# Shaping a minibinder against a MerR-type domain

The target is an HTH MerR-type domain-containing protein from Actinomycetota, possibly a single domain of it. The binding site is mostly helical, with a patch of tyrosine, valine and leucine side chains bordered by arginines and other polar residues.

Target sequence: MGGRMQIGEVAERTGLSLRTIRYYEEVGLVVPSDRSQGGFRLYAEPDVDRLQVIKRMKPLGFQLEEMRELLALLETHSATDDRDQHLDRLAAFHAAAEERCEELRAQLRIAEEFAGALRAYLPGD

The starting binder has 64 residues and three helices: SIEFEINKMFAELAFRKKEAQAAGDSKLANKYFNAFMALEELFPDVPEEGDEDGDADWEAYLEQ

Predicted starting complex, target first:
Amino acid sequence: MGGRMQIGEVAERTGLSLRTIRYYEEVGLVVPSDRSQGGFRLYAEPDVDRLQVIKRMKPLGFQLEEMRELLALLETHSATDDRDQHLDRLAAFHAAAEERCEELRAQLRIAEEFAGALRAYLPGD
Amino acid sequence: SIEFEINKMFAELAFRKKEAQAAGDSKLANKYFNAFMALEELFPDVPEEGDEDGDADWEAYLEQ
């Protein structure tokens, strides 16, 4: 029982492909907590939480090193000896995320204008 | 097959990312990482060879 999952369940819970999950391990971004006696990856709840963070960062255009840094910040939040520096880096990530959200809103406005313009070519009936 | 060629592209991008990282070229390594992720967005339904969780994991080949 417990919170141990194989990669197939992790993919179902996160919506990530098996290839993506394996690649995140390859690059050292999210490493499974354990391995079974047969050598299969075993993930715990914190591993799924890390994958969910990355999943949210990717559409905002964050790069691998930014993903790596934020995961490290979140893991050491309660244990840091340099709390002011930690909070400054987290605030920088918050500001960056807000900026990326504004970029997406601008793209949405352009897409909505185009969709609305297409309505002019549809029959009024 | 087209699926085989696409999987070769994934493997090459992962290999070149690891090479660039080992050479200390973090900017190039990040470009290969981004290219891998972009390829996955383009071909999300192409199954990886050795989809079982085991020794066929391409990660094991790249760690050597």

All structures and outcomes here come from computation, and none has been checked by experiment. Each step changes binder residues in the best design so far and is compared with that design.

## Helix 1 and the edges of the patch

Step 1 puts leucine in place of Phe10, which rests against the target's Arg19. The modelled interaction gets weaker, and no reliable pose emerges. A flat ring probably covers arginine better than a branched side chain does.

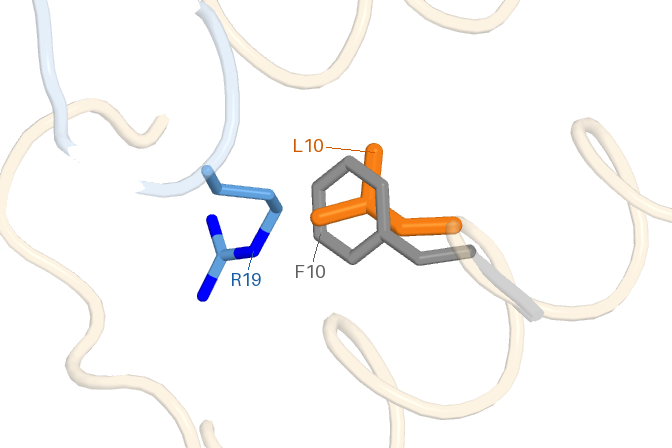
Leucine in place of Phe10 near target Arg19, with the old side chain gray, the new one orange and the target blue. The close-ups each come from a single predicted structure, whose polar contacts are dashed; some don't hold up in repeat predictions, and the text doesn't count them.

Step 2 tries glutamine in place of Lys17, which touches target Val27 and lies near the like charge of target Arg68. Predicted binding is essentially unchanged, and lysine stays. Gln17 only grazes the surface. The binder's Lys18 and Gln21 gain polar contacts while its Val46 and Glu48 lose their contacts, so the effects may cancel.

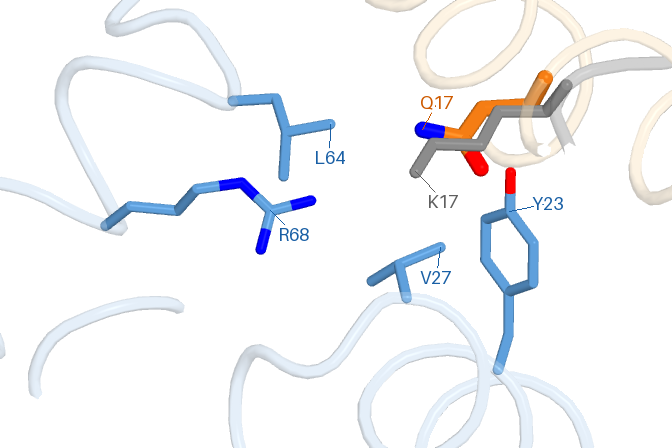
Glutamine in place of Lys17, with target Tyr23, Val27, Leu64 and Arg68.

## Helix 2 and its surroundings

Step 3 combines isoleucine in place of Phe33, glutamine in place of Val46, tyrosine in place of Glu59 and histidine in place of Leu62. Phe33 sits among the target's Tyr23, Tyr24, Val27 and Leu64, and Val46's backbone hydrogen-bonds to target Arg19. The other two lack steady contacts. Predicted binding is greatly reduced, with no dependable pose. Losing the ring is one plausible cause.

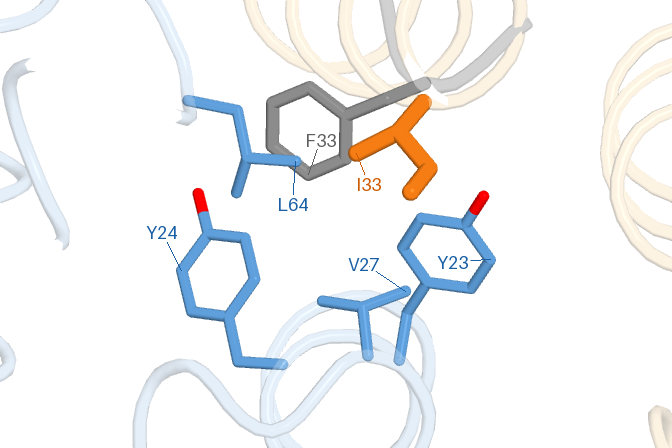
Isoleucine in place of Phe33, with target Tyr23, Tyr24, Val27 and Leu64.

Step 4 puts alanine in place of Phe36, asparagine in place of Met37, aspartate in place of Glu48 and arginine in place of the noncontacting Leu62. On the target, Phe36 touches Arg19 and Tyr23, Met37 touches Tyr24 and Lys58, and Glu48 touches Arg19 and forms a salt bridge with Arg22. The modelled interaction gets much weaker. The pose is uncertain, perhaps because two nonpolar contacts go at once.

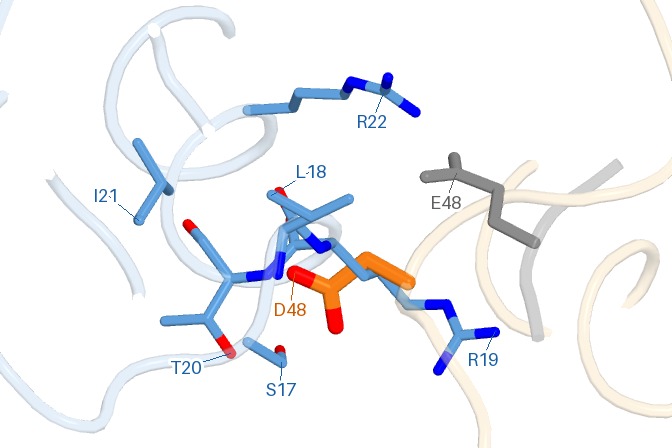
Aspartate in place of Glu48, overlaid on the earlier pose, with target Arg19 and Arg22.

Step 5 tests tyrosine in place of Met37, beside target Tyr24 and Lys58. This is predicted to weaken binding sharply, leaving no convincing pose. The hydroxyl-tipped ring may be too long or too polar here.

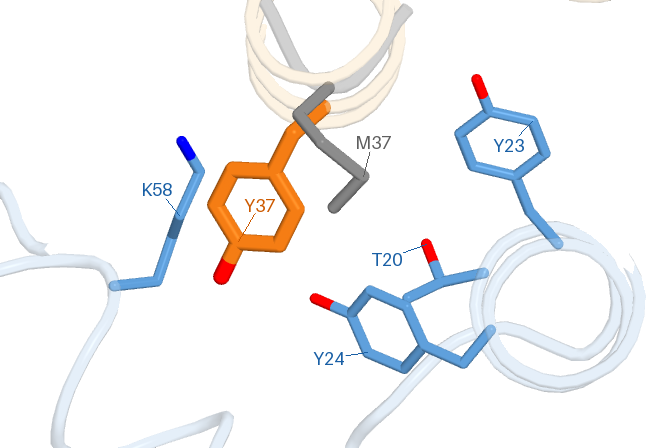
Tyrosine in place of Met37, with target Thr20, Tyr23, Tyr24 and Lys58.

Step 6 brings phenylalanine in place of Leu13, glycine in place of Phe33, histidine in place of Asp51 and serine in place of Glu52. Leu13 brushes target Tyr23, and Phe33 covers the patch. Both acidic residues hold target Arg22 through their backbones, with Asp51 adding a salt bridge. Predicted binding falls steeply, and the placement is unreliable. Glycine probably both empties the patch and loosens the helix, though the other changes may contribute.

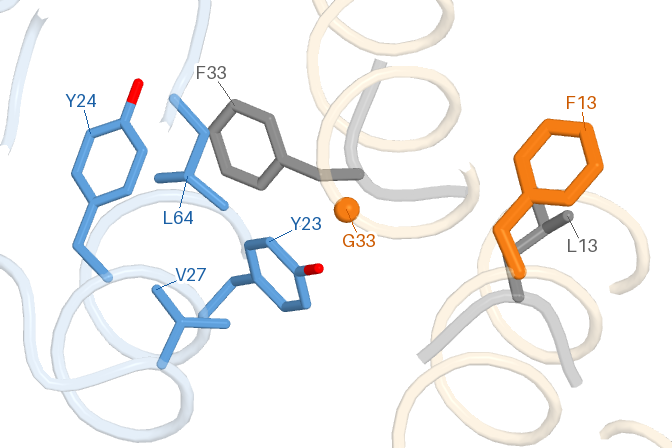
Glycine in place of Phe33 and phenylalanine in place of Leu13, with target Tyr23, Tyr24, Val27 and Leu64.

Step 7 isolates isoleucine in place of Phe33, on the same patch. Predicted binding is reduced, again without a trustworthy pose. Being nonpolar seems insufficient without the ring's breadth and reach.

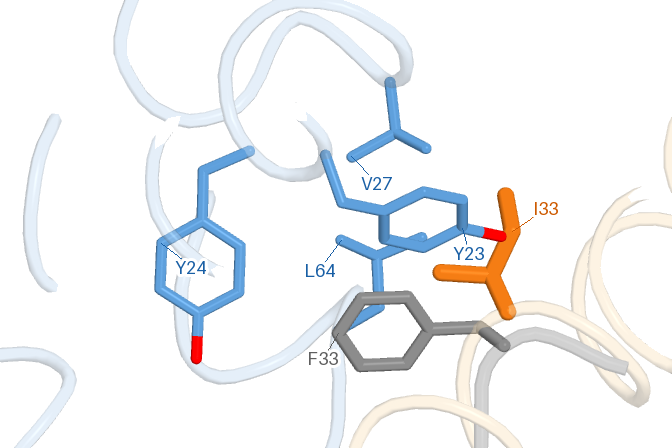
Isoleucine in place of Phe33, with target Tyr23, Tyr24, Val27 and Leu64.

## The flanking contacts and the long loop

Step 8 puts leucine in place of Ala14, which lies against target Tyr23. The modelled interaction gets weaker. Leu14 also reaches target Glu26, and the binder's Lys18 and Met37 gain contacts, but Phe33 leaves target Val27 and Glu48 leaves target Arg19. Leucine's bulk may displace more useful packing.

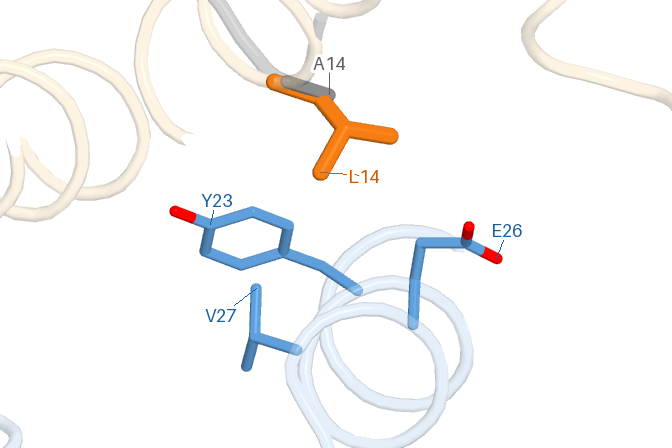
Leucine in place of Ala14, with target Tyr23, Glu26 and Val27.

Step 9 has isoleucine in place of Asn30, alanine in place of Glu41 and glutamate in place of the noncontacting Asp57. Asn30 hydrogen-bonds to the target's Gln63 and Leu64 backbone, while Glu41 pairs with target Lys58. Predicted binding is much reduced, and no clear pose remains. The missing polar partners are a possible reason.

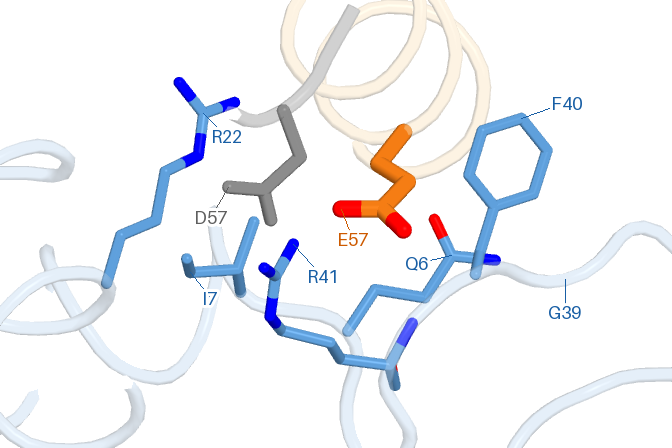
Glutamate in place of Asp57, overlaid on the earlier pose, with target Arg22, Phe40 and Arg41.

Step 10 uses methionine in place of Phe36, serine in place of Glu48, alanine in place of Gly50 and threonine in place of Asp51. All but Gly50 contact target Arg19 or Arg22. The set is predicted to weaken binding greatly. The pose is unresolved, possibly because these arginines lose several partners together.

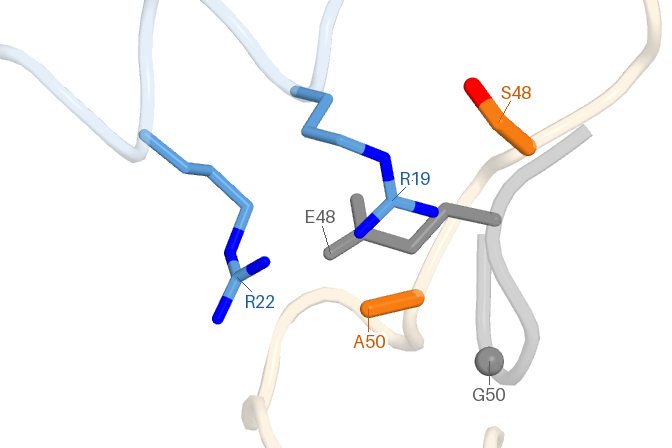
Serine in place of Glu48 and alanine in place of Gly50, with target Arg19 and Arg22.

Step 11 puts arginine in place of Phe10, methionine in place of Leu13 and aspartate in place of Glu52, positions facing target Arg19, Tyr23 and Arg22 respectively. The modelled interaction gets far weaker, with no reliable pose. Repulsion between the new arginine and target Arg19 could contribute.

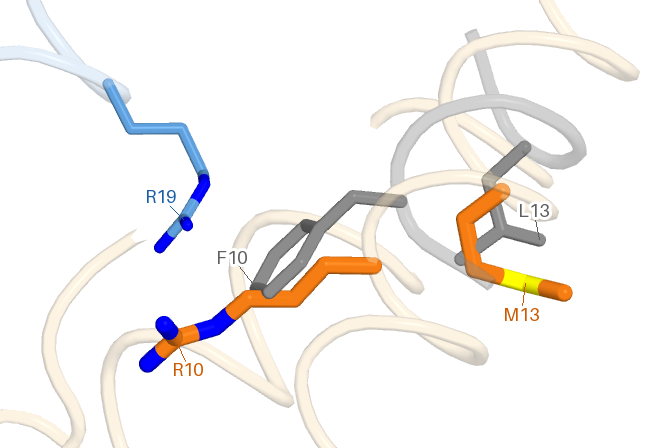
Arginine in place of Phe10 and methionine in place of Leu13, with target Arg19.

Step 12, still from the starting design, tries phenylalanine in place of Glu48, the partner of target Arg19 and Arg22. Predicted binding is improved, making this the best design so far. The ring lies against both arginines, and the binder's Pro47 gains a backbone hydrogen bond to target Arg19. These gains apparently outweigh the lost salt bridge.

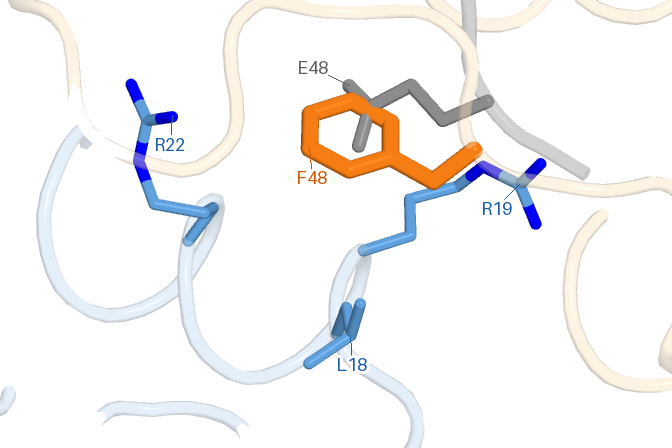
Phenylalanine in place of Glu48, with target Leu18, Arg19 and Arg22.

## Across the helices and loop

Step 13 combines arginine in place of the noncontacting Glu5, valine in place of Ala14, glutamine in place of Asn30 and phenylalanine in place of Met37. On the target, Ala14 meets Tyr23, Asn30 meets Gln63 and Leu64, and Met37 meets Thr20, Tyr24 and Lys58. The modelled interaction gets stronger, and all four changes carry forward.

Val14 adds contact with target Glu26, and Phe37 with target Tyr23, while Arg5 stays clear. Gln30 keeps the bond to the target's Leu64 backbone, though hydrogen bonds to target Gln63 disappear. Fuller packing may explain the gain, but no single change can be credited.

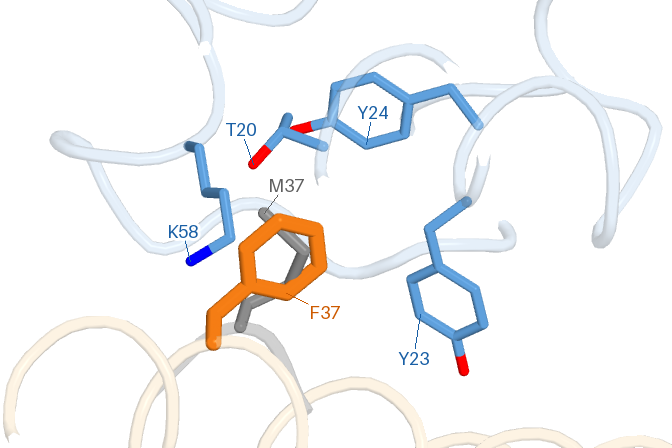
Phenylalanine in place of Met37, with target Thr20, Tyr23, Tyr24 and Lys58.

Step 14 puts glutamine in place of Asn7, arginine in place of the noncontacting Gln21, tyrosine in place of Phe37 and glutamine in place of Gly54. Asn7 hydrogen-bonds to target Arg19, Gly54's backbone bonds to target Arg22 and Arg41, and Phe37 meets the target's tyrosines. Predicted binding drops sharply, leaving the pose in doubt. As in step 5, the hydroxyl at position 37 is a suspect.

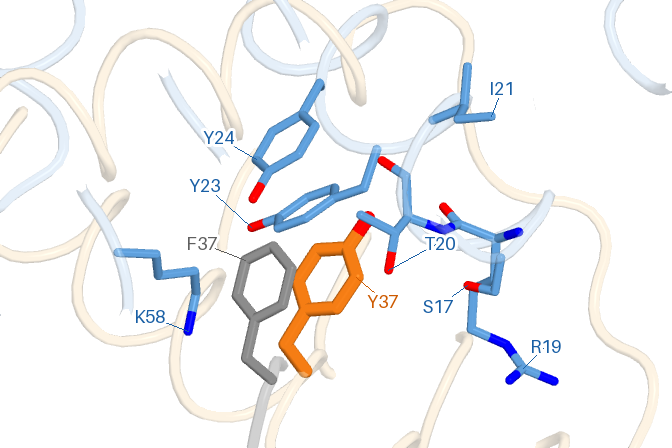
Tyrosine in place of Phe37, overlaid on the earlier pose, with target Thr20, Tyr23, Tyr24 and Lys58.

Step 15 tests alanine in place of Asp51, which by now has no steady target contact. Predicted binding stays about level, and the change is not kept. Ala51 touches target Leu18 as the binder's Phe48 releases it, one of several exchanges that seem to balance.

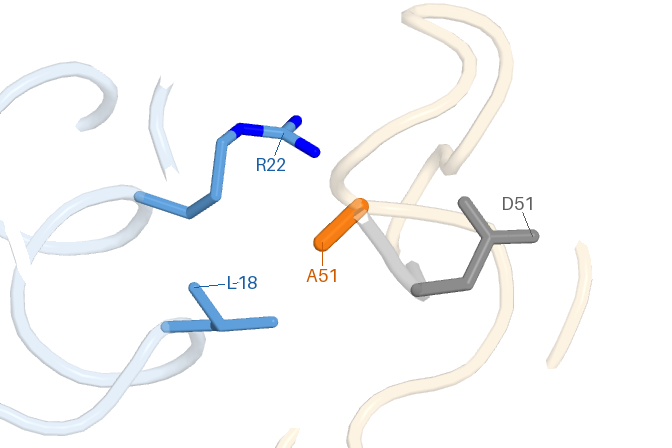
Alanine in place of Asp51, with target Leu18 and Arg22.

Step 16 brings glutamine in place of Lys17, tyrosine in place of Phe43 and leucine in place of Pro47. Lys17 touches target Val27 near target Arg68, Phe43 skims target Arg19, and Pro47's backbone bonds to that same Arg19. The set is predicted to strengthen binding and is kept.

Gln17 retains target Val27 without the like charge, while Tyr43 and Leu47 only graze target Arg19. The binder's Gln21 gains hydrogen bonds to target Glu65 and Arg68, and its Asp53 settles against target Arg41, although its Asn7 loses a hydrogen bond. Charge relief may help, but Gln17 alone made little difference in step 2, so the source of the gain is unclear.

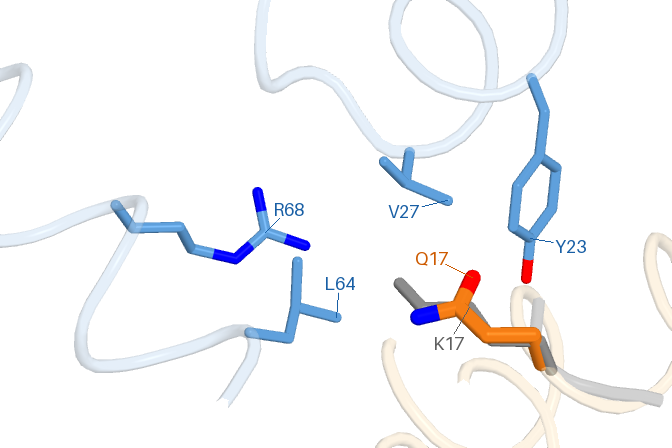
Glutamine in place of Lys17, with target Tyr23, Val27, Leu64 and Arg68.

Step 17 has glutamate in place of the noncontacting Arg5, leucine in place of Gln21, tyrosine in place of Phe36 and aspartate in place of Phe48. On the target, Gln21 bonds to Glu65 and Arg68, Phe36 touches Arg19 and Tyr23, and Phe48 covers Leu18, Arg19 and Arg22. The modelled interaction gets much weaker.

Leu21 touches target Val27, Tyr36 keeps the old packing, and Asp48 only forms a salt bridge with target Arg22. The binder's Glu40 loses its salt bridge to target Arg19. The lost loop packing and polar bonds probably outweigh new contacts from helix 1.

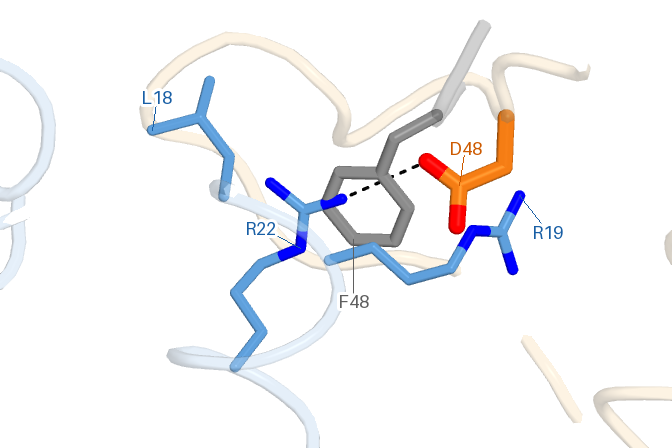
Aspartate in place of Phe48, with target Leu18, Arg19 and Arg22.

## The whole interface

The best design overall comes from step 16 and includes the changes of steps 12 and 13. Its interface is confidently modelled, and its predicted binding is far stronger than at the start.

Final sequence: SIEFRINKMFAELVFRQKEAQAAGDSKLAQKYFNAFFALEELYPDVLFEGDEDGDADWEAYLEQ

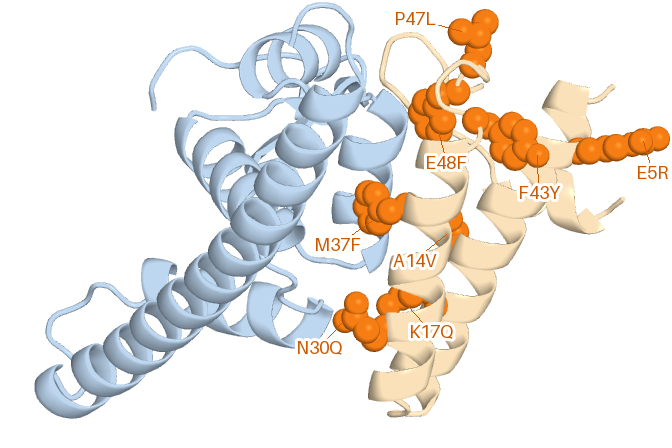
The final complex, with the target pale blue, the binder pale orange and side chains that differ from the start as orange spheres.

The predictions favor a binder face rich in phenylalanine. Phe33 and Phe37 cover the target's tyrosine patch, while Phe10, Phe36 and Phe48 pack around target Arg19. Single changes support the rings at 10, 33 and 48 most directly.

Around these rings, the favored design has a modest nonpolar side chain at 14 and neutral glutamines at 17, 21 and 30. Its charges complement the target's: Lys18 pairs with target Glu26, Glu40 with target Arg19, and Asp53 and Asp55 with target Arg41.

The predictions disfavor leucine at binder positions 10 or 14, isoleucine at 33 and tyrosine at 37. With less certainty, because the changes came in groups, they also argue against replacing Phe36 or stripping polar groups from positions 30 and 41.